Interviewer: The target is a transcriptional repressor from Bacteria candidate phyla, possibly just one domain of it.

Target sequence: MQTTLLKERLKAHGMSITKPRTRIFEYFLMAERPVTIQELVAENNTIHYATIYRTIHSLMQAGVIQQVPIGFTYTYELSDVFKPHHHHVTCEVCHKSMIVHSRDIENLMHRVTIQAGMQPTRHHFEAYGICQACVSE

Starting binder sequence: GIRRLEVDVVDKSGGKIKLEVVILDVPKDIAFDRAMFGLFDALEEQGIDPDDVDWDATVASLRRALQ

Every structure and every effect on binding here comes from computation, not experiment.

The first mutant is I30A, in a binder loop where the isoleucine rests against target T73 and Y74. Does predicted binding drop?

Designer: No, it climbs, and this mutant becomes the parent. Alanine keeps only the contact with target Y74. A smaller side chain may let the loop settle more comfortably against the target.

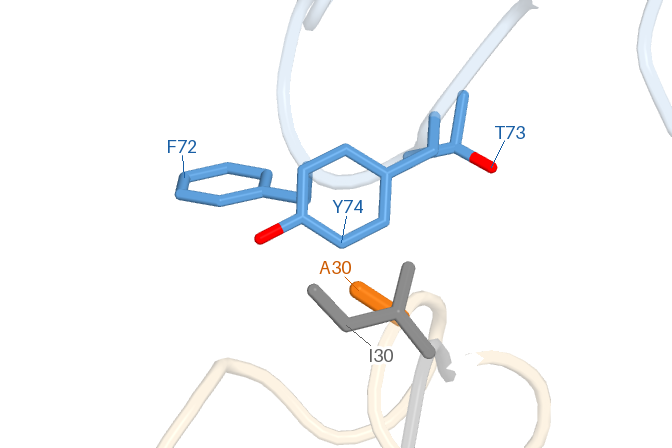
Binder edit I30A beside target F72, T73 and Y74, with the old side chain gray, the new one orange and target residues blue. Each close-up shows one of several predicted models, with close polar atoms joined by dashes; a bond that most other predictions lack is treated as absent in the text.

Interviewer: Next is F37Q/D49Y. Binder F37, in the first helix, touches target I37, Y53, I56, H57, M60 and Y76, while loop residue D49 grazes target R54. What is the consequence?

Designer: Predicted binding becomes much weaker, and no reliable bound arrangement emerges. Putting a polar amide in that largely hydrophobic patch is the likelier cause, but this pair cannot separate the edits.

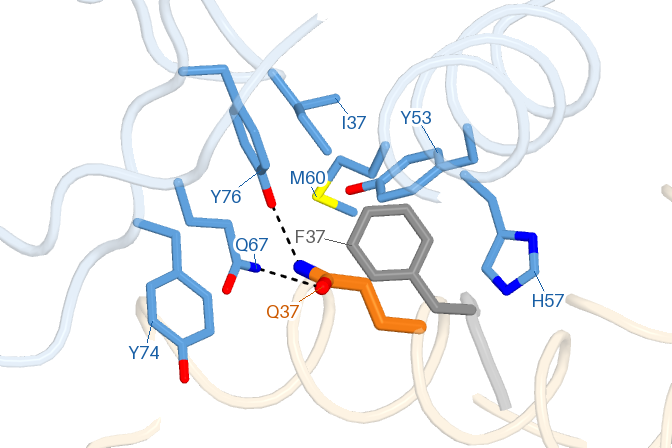
Binder edit F37Q with target I37, Y53, H57, M60, Q67, Y74 and Y76.

Interviewer: In the same helix, binder D33 lies against target Y53 and hydrogen-bonds to it and to Y76. Is D33N a good idea or a bad one?

Designer: A bad one, as modelled affinity falls. Asparagine keeps the bond to target Y53 and touches I37, but loses the bond to Y76. Binder D56 gains a hydrogen bond to target Y49. A charged carboxylate may accept bonds from the tyrosine hydroxyls better than a neutral amide does.

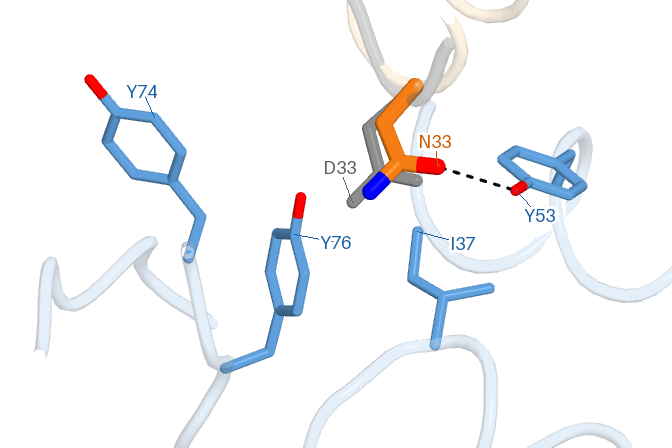
Binder edit D33N with target I37, Y53, Y74 and Y76.

Interviewer: Binder A30 touches target Y74, and F32, in the first helix, leans on target Y53. Is A30D/F32W beneficial, detrimental or neutral?

Designer: Detrimental, by prediction. The aspartate only brushes target F72, and the tryptophan hardly reaches Y53. Charge may suit the first site poorly, or the larger ring may not fit the second. Either could be responsible.

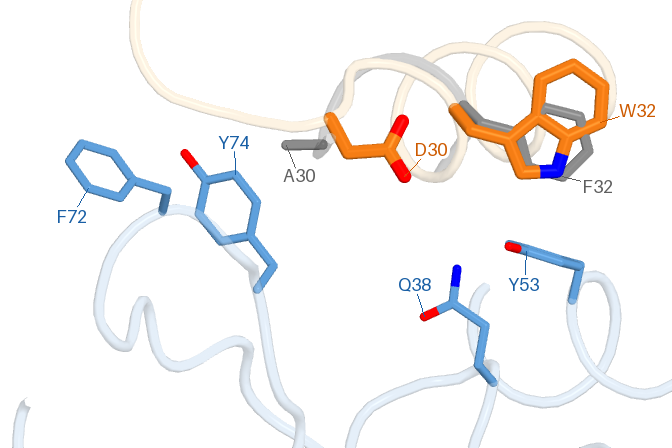
Binder edits A30D/F32W with target Q38, Y53, F72 and Y74.

Interviewer: Judge D29V, in the binder loop, where the aspartate sits against target F72. Does binding drop?

Designer: No, it is predicted to hold steady, and the parent stays. Valine makes no lasting target contact. Binder A30 loses target Y74 and binder D33 its bond to target Y76, while binder F40 gains target H57. The changes may offset one another, and they suggest the Y76 bond alone doesn't explain the D33N result.

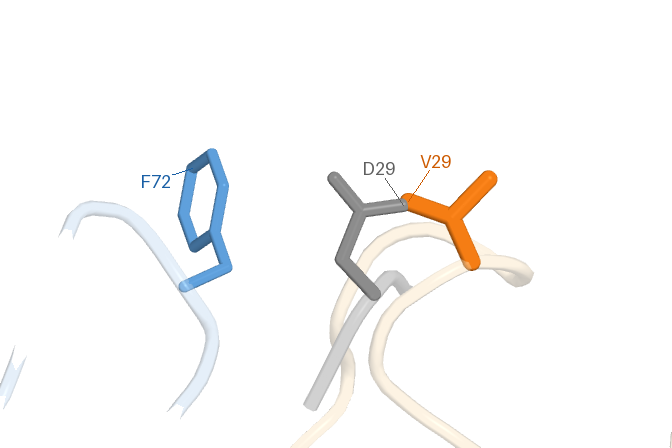
Binder edit D29V with target F72.

Interviewer: Binder loop residue D25 has no persistent contact with the target. What does D25E do?

Designer: Computed binding is essentially unchanged. Glutamate makes no lasting contact either, so lengthening this acidic side chain probably matters little.

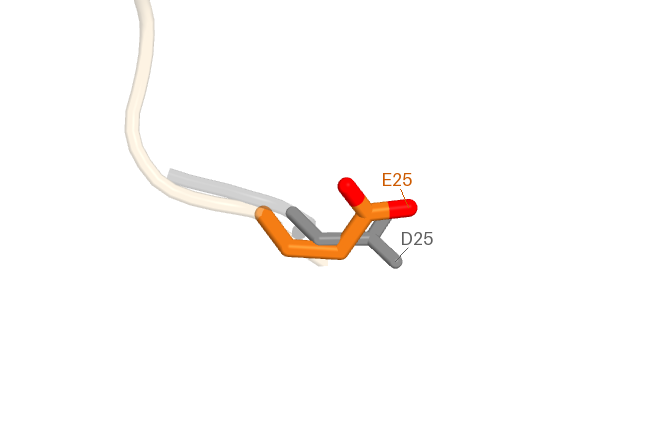
Binder edit D25E, with no target residue near enough to draw.

Interviewer: Binder V26, in the loop, grazes target Y74, and R34, in the first helix, grazes target Q67 and Y74. Is V26A/R34M a good idea or a bad one?

Designer: A good one. Predicted affinity rises, and both edits enter the parent. Alanine still only skims target Y74, but methionine packs against it. Binder D29 gains a backbone-to-backbone hydrogen bond with target F72, binder A30 reaches target T73, and binder W55 reaches target H48. A flexible, nonpolar side chain plausibly suits the Y74 ring, though this mutant alone cannot assign the credit.

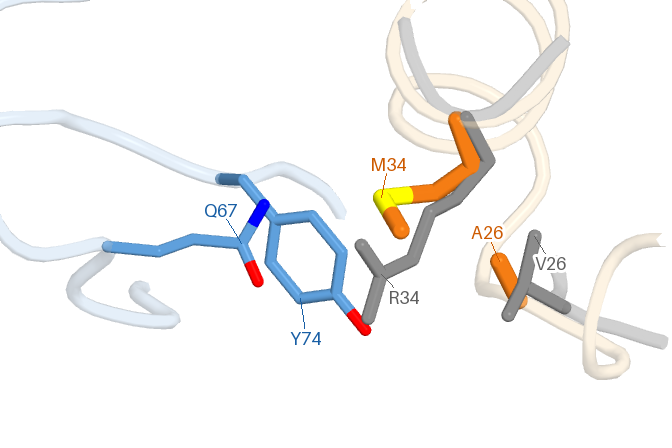
Binder edits V26A/R34M with target Q67 and Y74.

Interviewer: Choose a label for F37D, where the binder's ring meets target I37, Y53, I56, H57, M60 and Y76: beneficial, detrimental or neutral?

Designer: Strongly detrimental in the prediction, with no dependable placement of the binder. This single edit shows that the position matters. Aspartate probably leaves the hydrophobic patch unfilled and puts a charge where it is costly to bury.

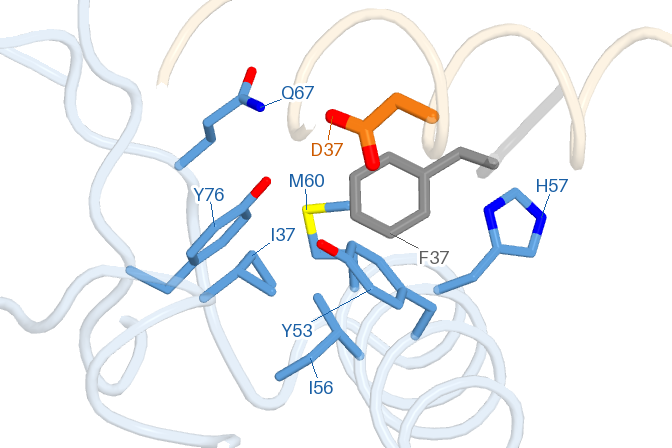
Binder edit F37D with target I37, Y53, I56, H57, M60, Q67 and Y76.

Interviewer: F37N replaces the same ring, in the same target patch, with an uncharged side chain. Does binding drop?

Designer: Yes, it is predicted to drop sharply, again without a trustworthy bound structure. So charge is unlikely to be the whole problem. Glutamine, aspartate and asparagine all lack phenylalanine's broad nonpolar surface.

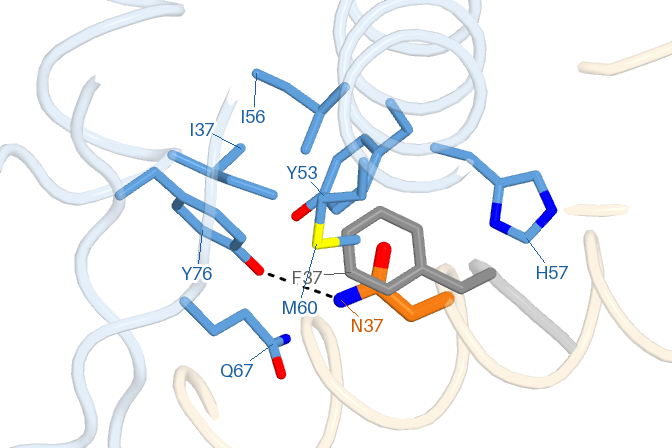
Binder edit F37N with target I37, Y53, I56, H57, M60, Q67 and Y76.

Interviewer: Binder A26 lightly touches target Y74. What follows from reverting it with A26V?

Designer: Modelled binding stays about the same, and the parent keeps alanine. Valine also just skims target Y74, while binder D29 and A30 lose target T73 and binder D29 loses its backbone bond to target F72. Since undoing V26A costs so little, R34M probably supplied most of that pair's gain.

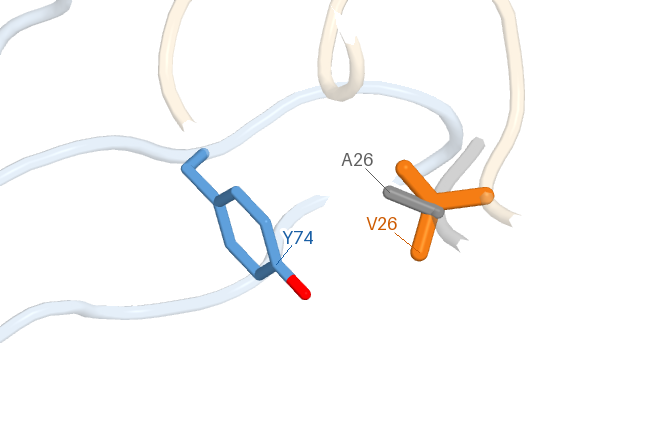
Binder edit A26V with target Y74.

Interviewer: Binder I17, in the second strand, has no regular target contact. Is I17T a good idea or a bad one?

Designer: Neither, really, as expected binding holds level. Threonine also stays clear of the target. The same loop contacts disappear as with A26V, which suggests they are fragile and contribute little.

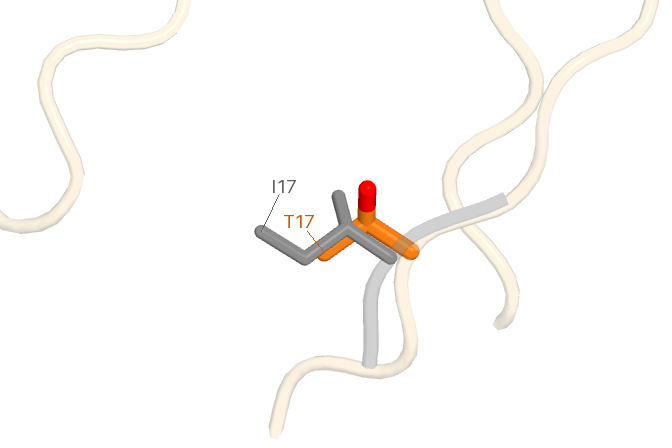
Binder edit I17T, with no target residue near enough to draw.

Interviewer: Binder I23, further along that strand, likewise has no lasting target contact. How would you label I23M?

Designer: Beneficial, by prediction, and it joins the parent. Methionine makes no steady target contact itself, but binder A26 and P27 now settle against target Y74. The edit may reposition the loop that follows the strand, although the contacts don't show how.

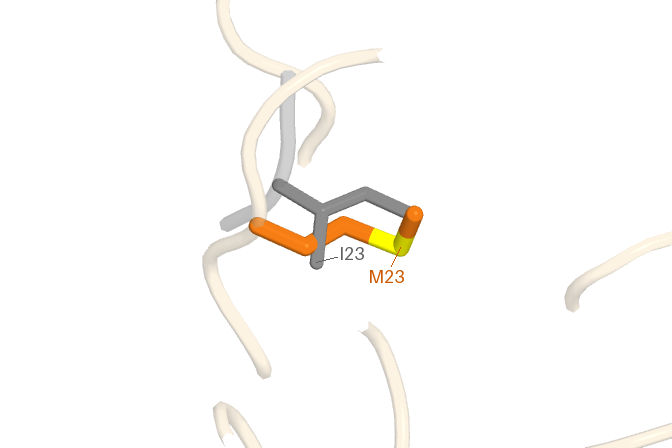
Binder edit I23M, with no target residue near enough to draw.

Interviewer: Judge F40D. This ring in the binder's first helix rests on target A50, Y53 and R54. Does binding drop?

Designer: No, it holds steady in the model, and the parent keeps phenylalanine. Aspartate touches target R54 and H57 and hydrogen-bonds to H57, while binder D41 loses its own bond to that histidine. Binder M36 picks up target A50, and binder W55 picks up target R54. A nearby positive charge and these new contacts may make up for the missing ring.

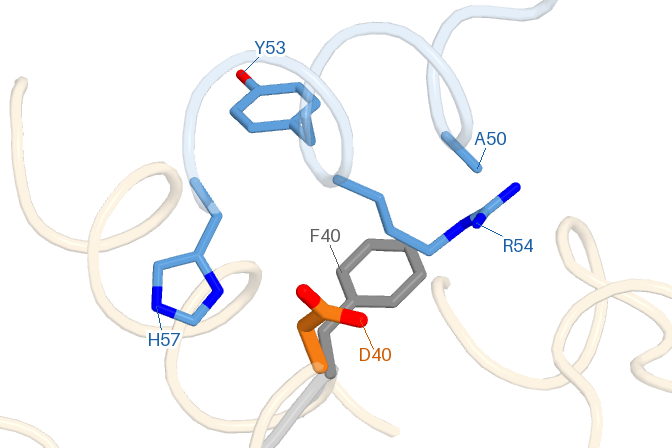
Binder edit F40D with target A50, Y53, R54 and H57.

Interviewer: Binder A30 now sits against target T73 and Y74. What consequence does A30V have?

Designer: Predicted binding becomes far weaker. Valine touches the same two residues, but binder A26 loses target Y74, and binder P27 loses both target F72 and Y74. Binder F40 gains target H57. The branched side chain probably props the loop away from the target, which fits the earlier preference for alanine over isoleucine.

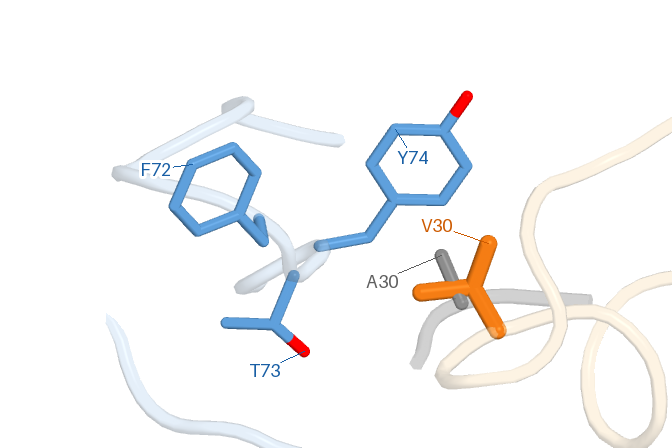
Binder edit A30V with target F72, T73 and Y74.

Interviewer: Binder P27 lies on target F72 and Y74, and binder F37 on target I37, Y53, I56, H57, M60 and Y76. Is P27I/F37Y a good idea or a bad one?

Designer: A bad one, with a large fall in computed affinity. Isoleucine keeps only target F72, and binder A26 also loses target Y74. The tyrosine loses target I37 but keeps the other contacts, adding a hydrogen bond to target Y76 and one from its backbone to target H57. Removing proline may loosen the loop, or the hydroxyl may shift the ring unfavorably. Neither edit can be singled out.

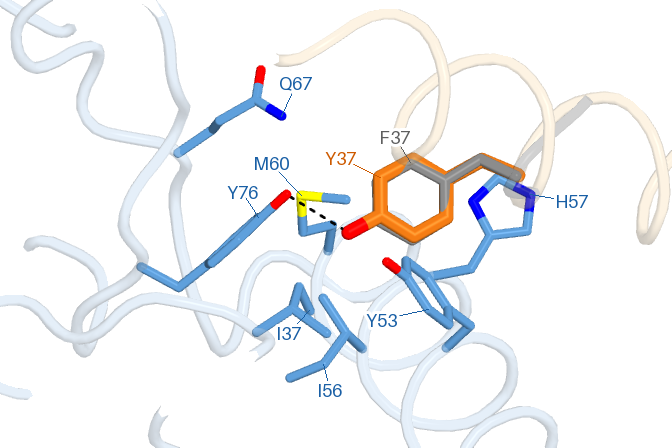
Binder edit F37Y with target I37, Y53, I56, H57, M60, Q67 and Y76.

Interviewer: Binder D29 touches target T73, and binder A30 touches target T73 and Y74. Is D29N/A30L beneficial, detrimental or neutral?

Designer: Heavily detrimental, according to the prediction. Asparagine hydrogen-bonds to the backbone of target F72, and leucine keeps both of alanine's contacts. Yet binder A26 and P27 lose their hold on the target and binder F40 gains target H57, just as with A30V. That resemblance points to bulk at position 30, though D29N may contribute.

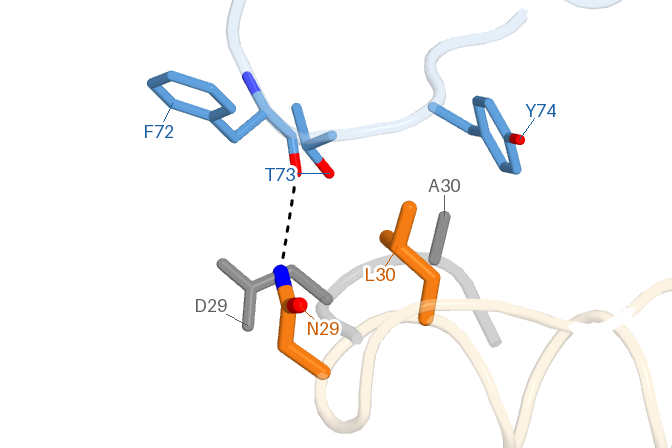
Binder edits D29N/A30L with target F72, T73 and Y74.

Interviewer: Which design comes out best overall?

Designer: The one carrying I23M/V26A/I30A/R34M. It is predicted to bind far better than the starting design, with a confidently modelled interface.

Final binder sequence: GIRRLEVDVVDKSGGKIKLEVVMLDAPKDAAFDMAMFGLFDALEEQGIDPDDVDWDATVASLRRALQ

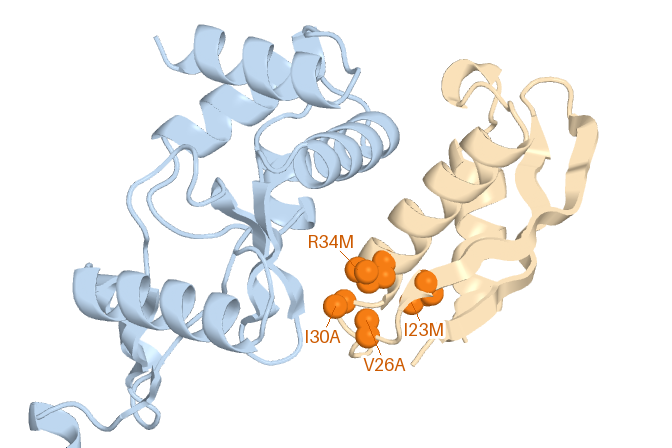
The whole final complex, with the target pale blue, the binder pale orange and side chains that differ from the start as orange spheres.

Interviewer: What does this target want from a binder?

Designer: Above all, the predictions favor phenylalanine at binder position 37, covering target I37, Y53, I56, H57, M60 and Y76. Beside it, they prefer aspartate to asparagine at 33, facing target Y53 and Y76. They also favor a loop lying close to target F72, T73 and Y74, with a small alanine at binder position 30. Methionine at 34 appears to help by packing on target Y74, and methionine at 23 seems to help indirectly. Proline at 27 and phenylalanine at 32 are sensible to keep, though each is only replaced in a pair.

Binder W55, D56 and V59 complete the modelled interface around target H48, Y49 and A50, but their importance is untested. Binder positions 17, 25, 26, 29 and 40 each tolerate an alternative. The clearest things to avoid, by these predictions, are small polar or charged side chains at binder position 37 and anything bulkier than alanine at 30.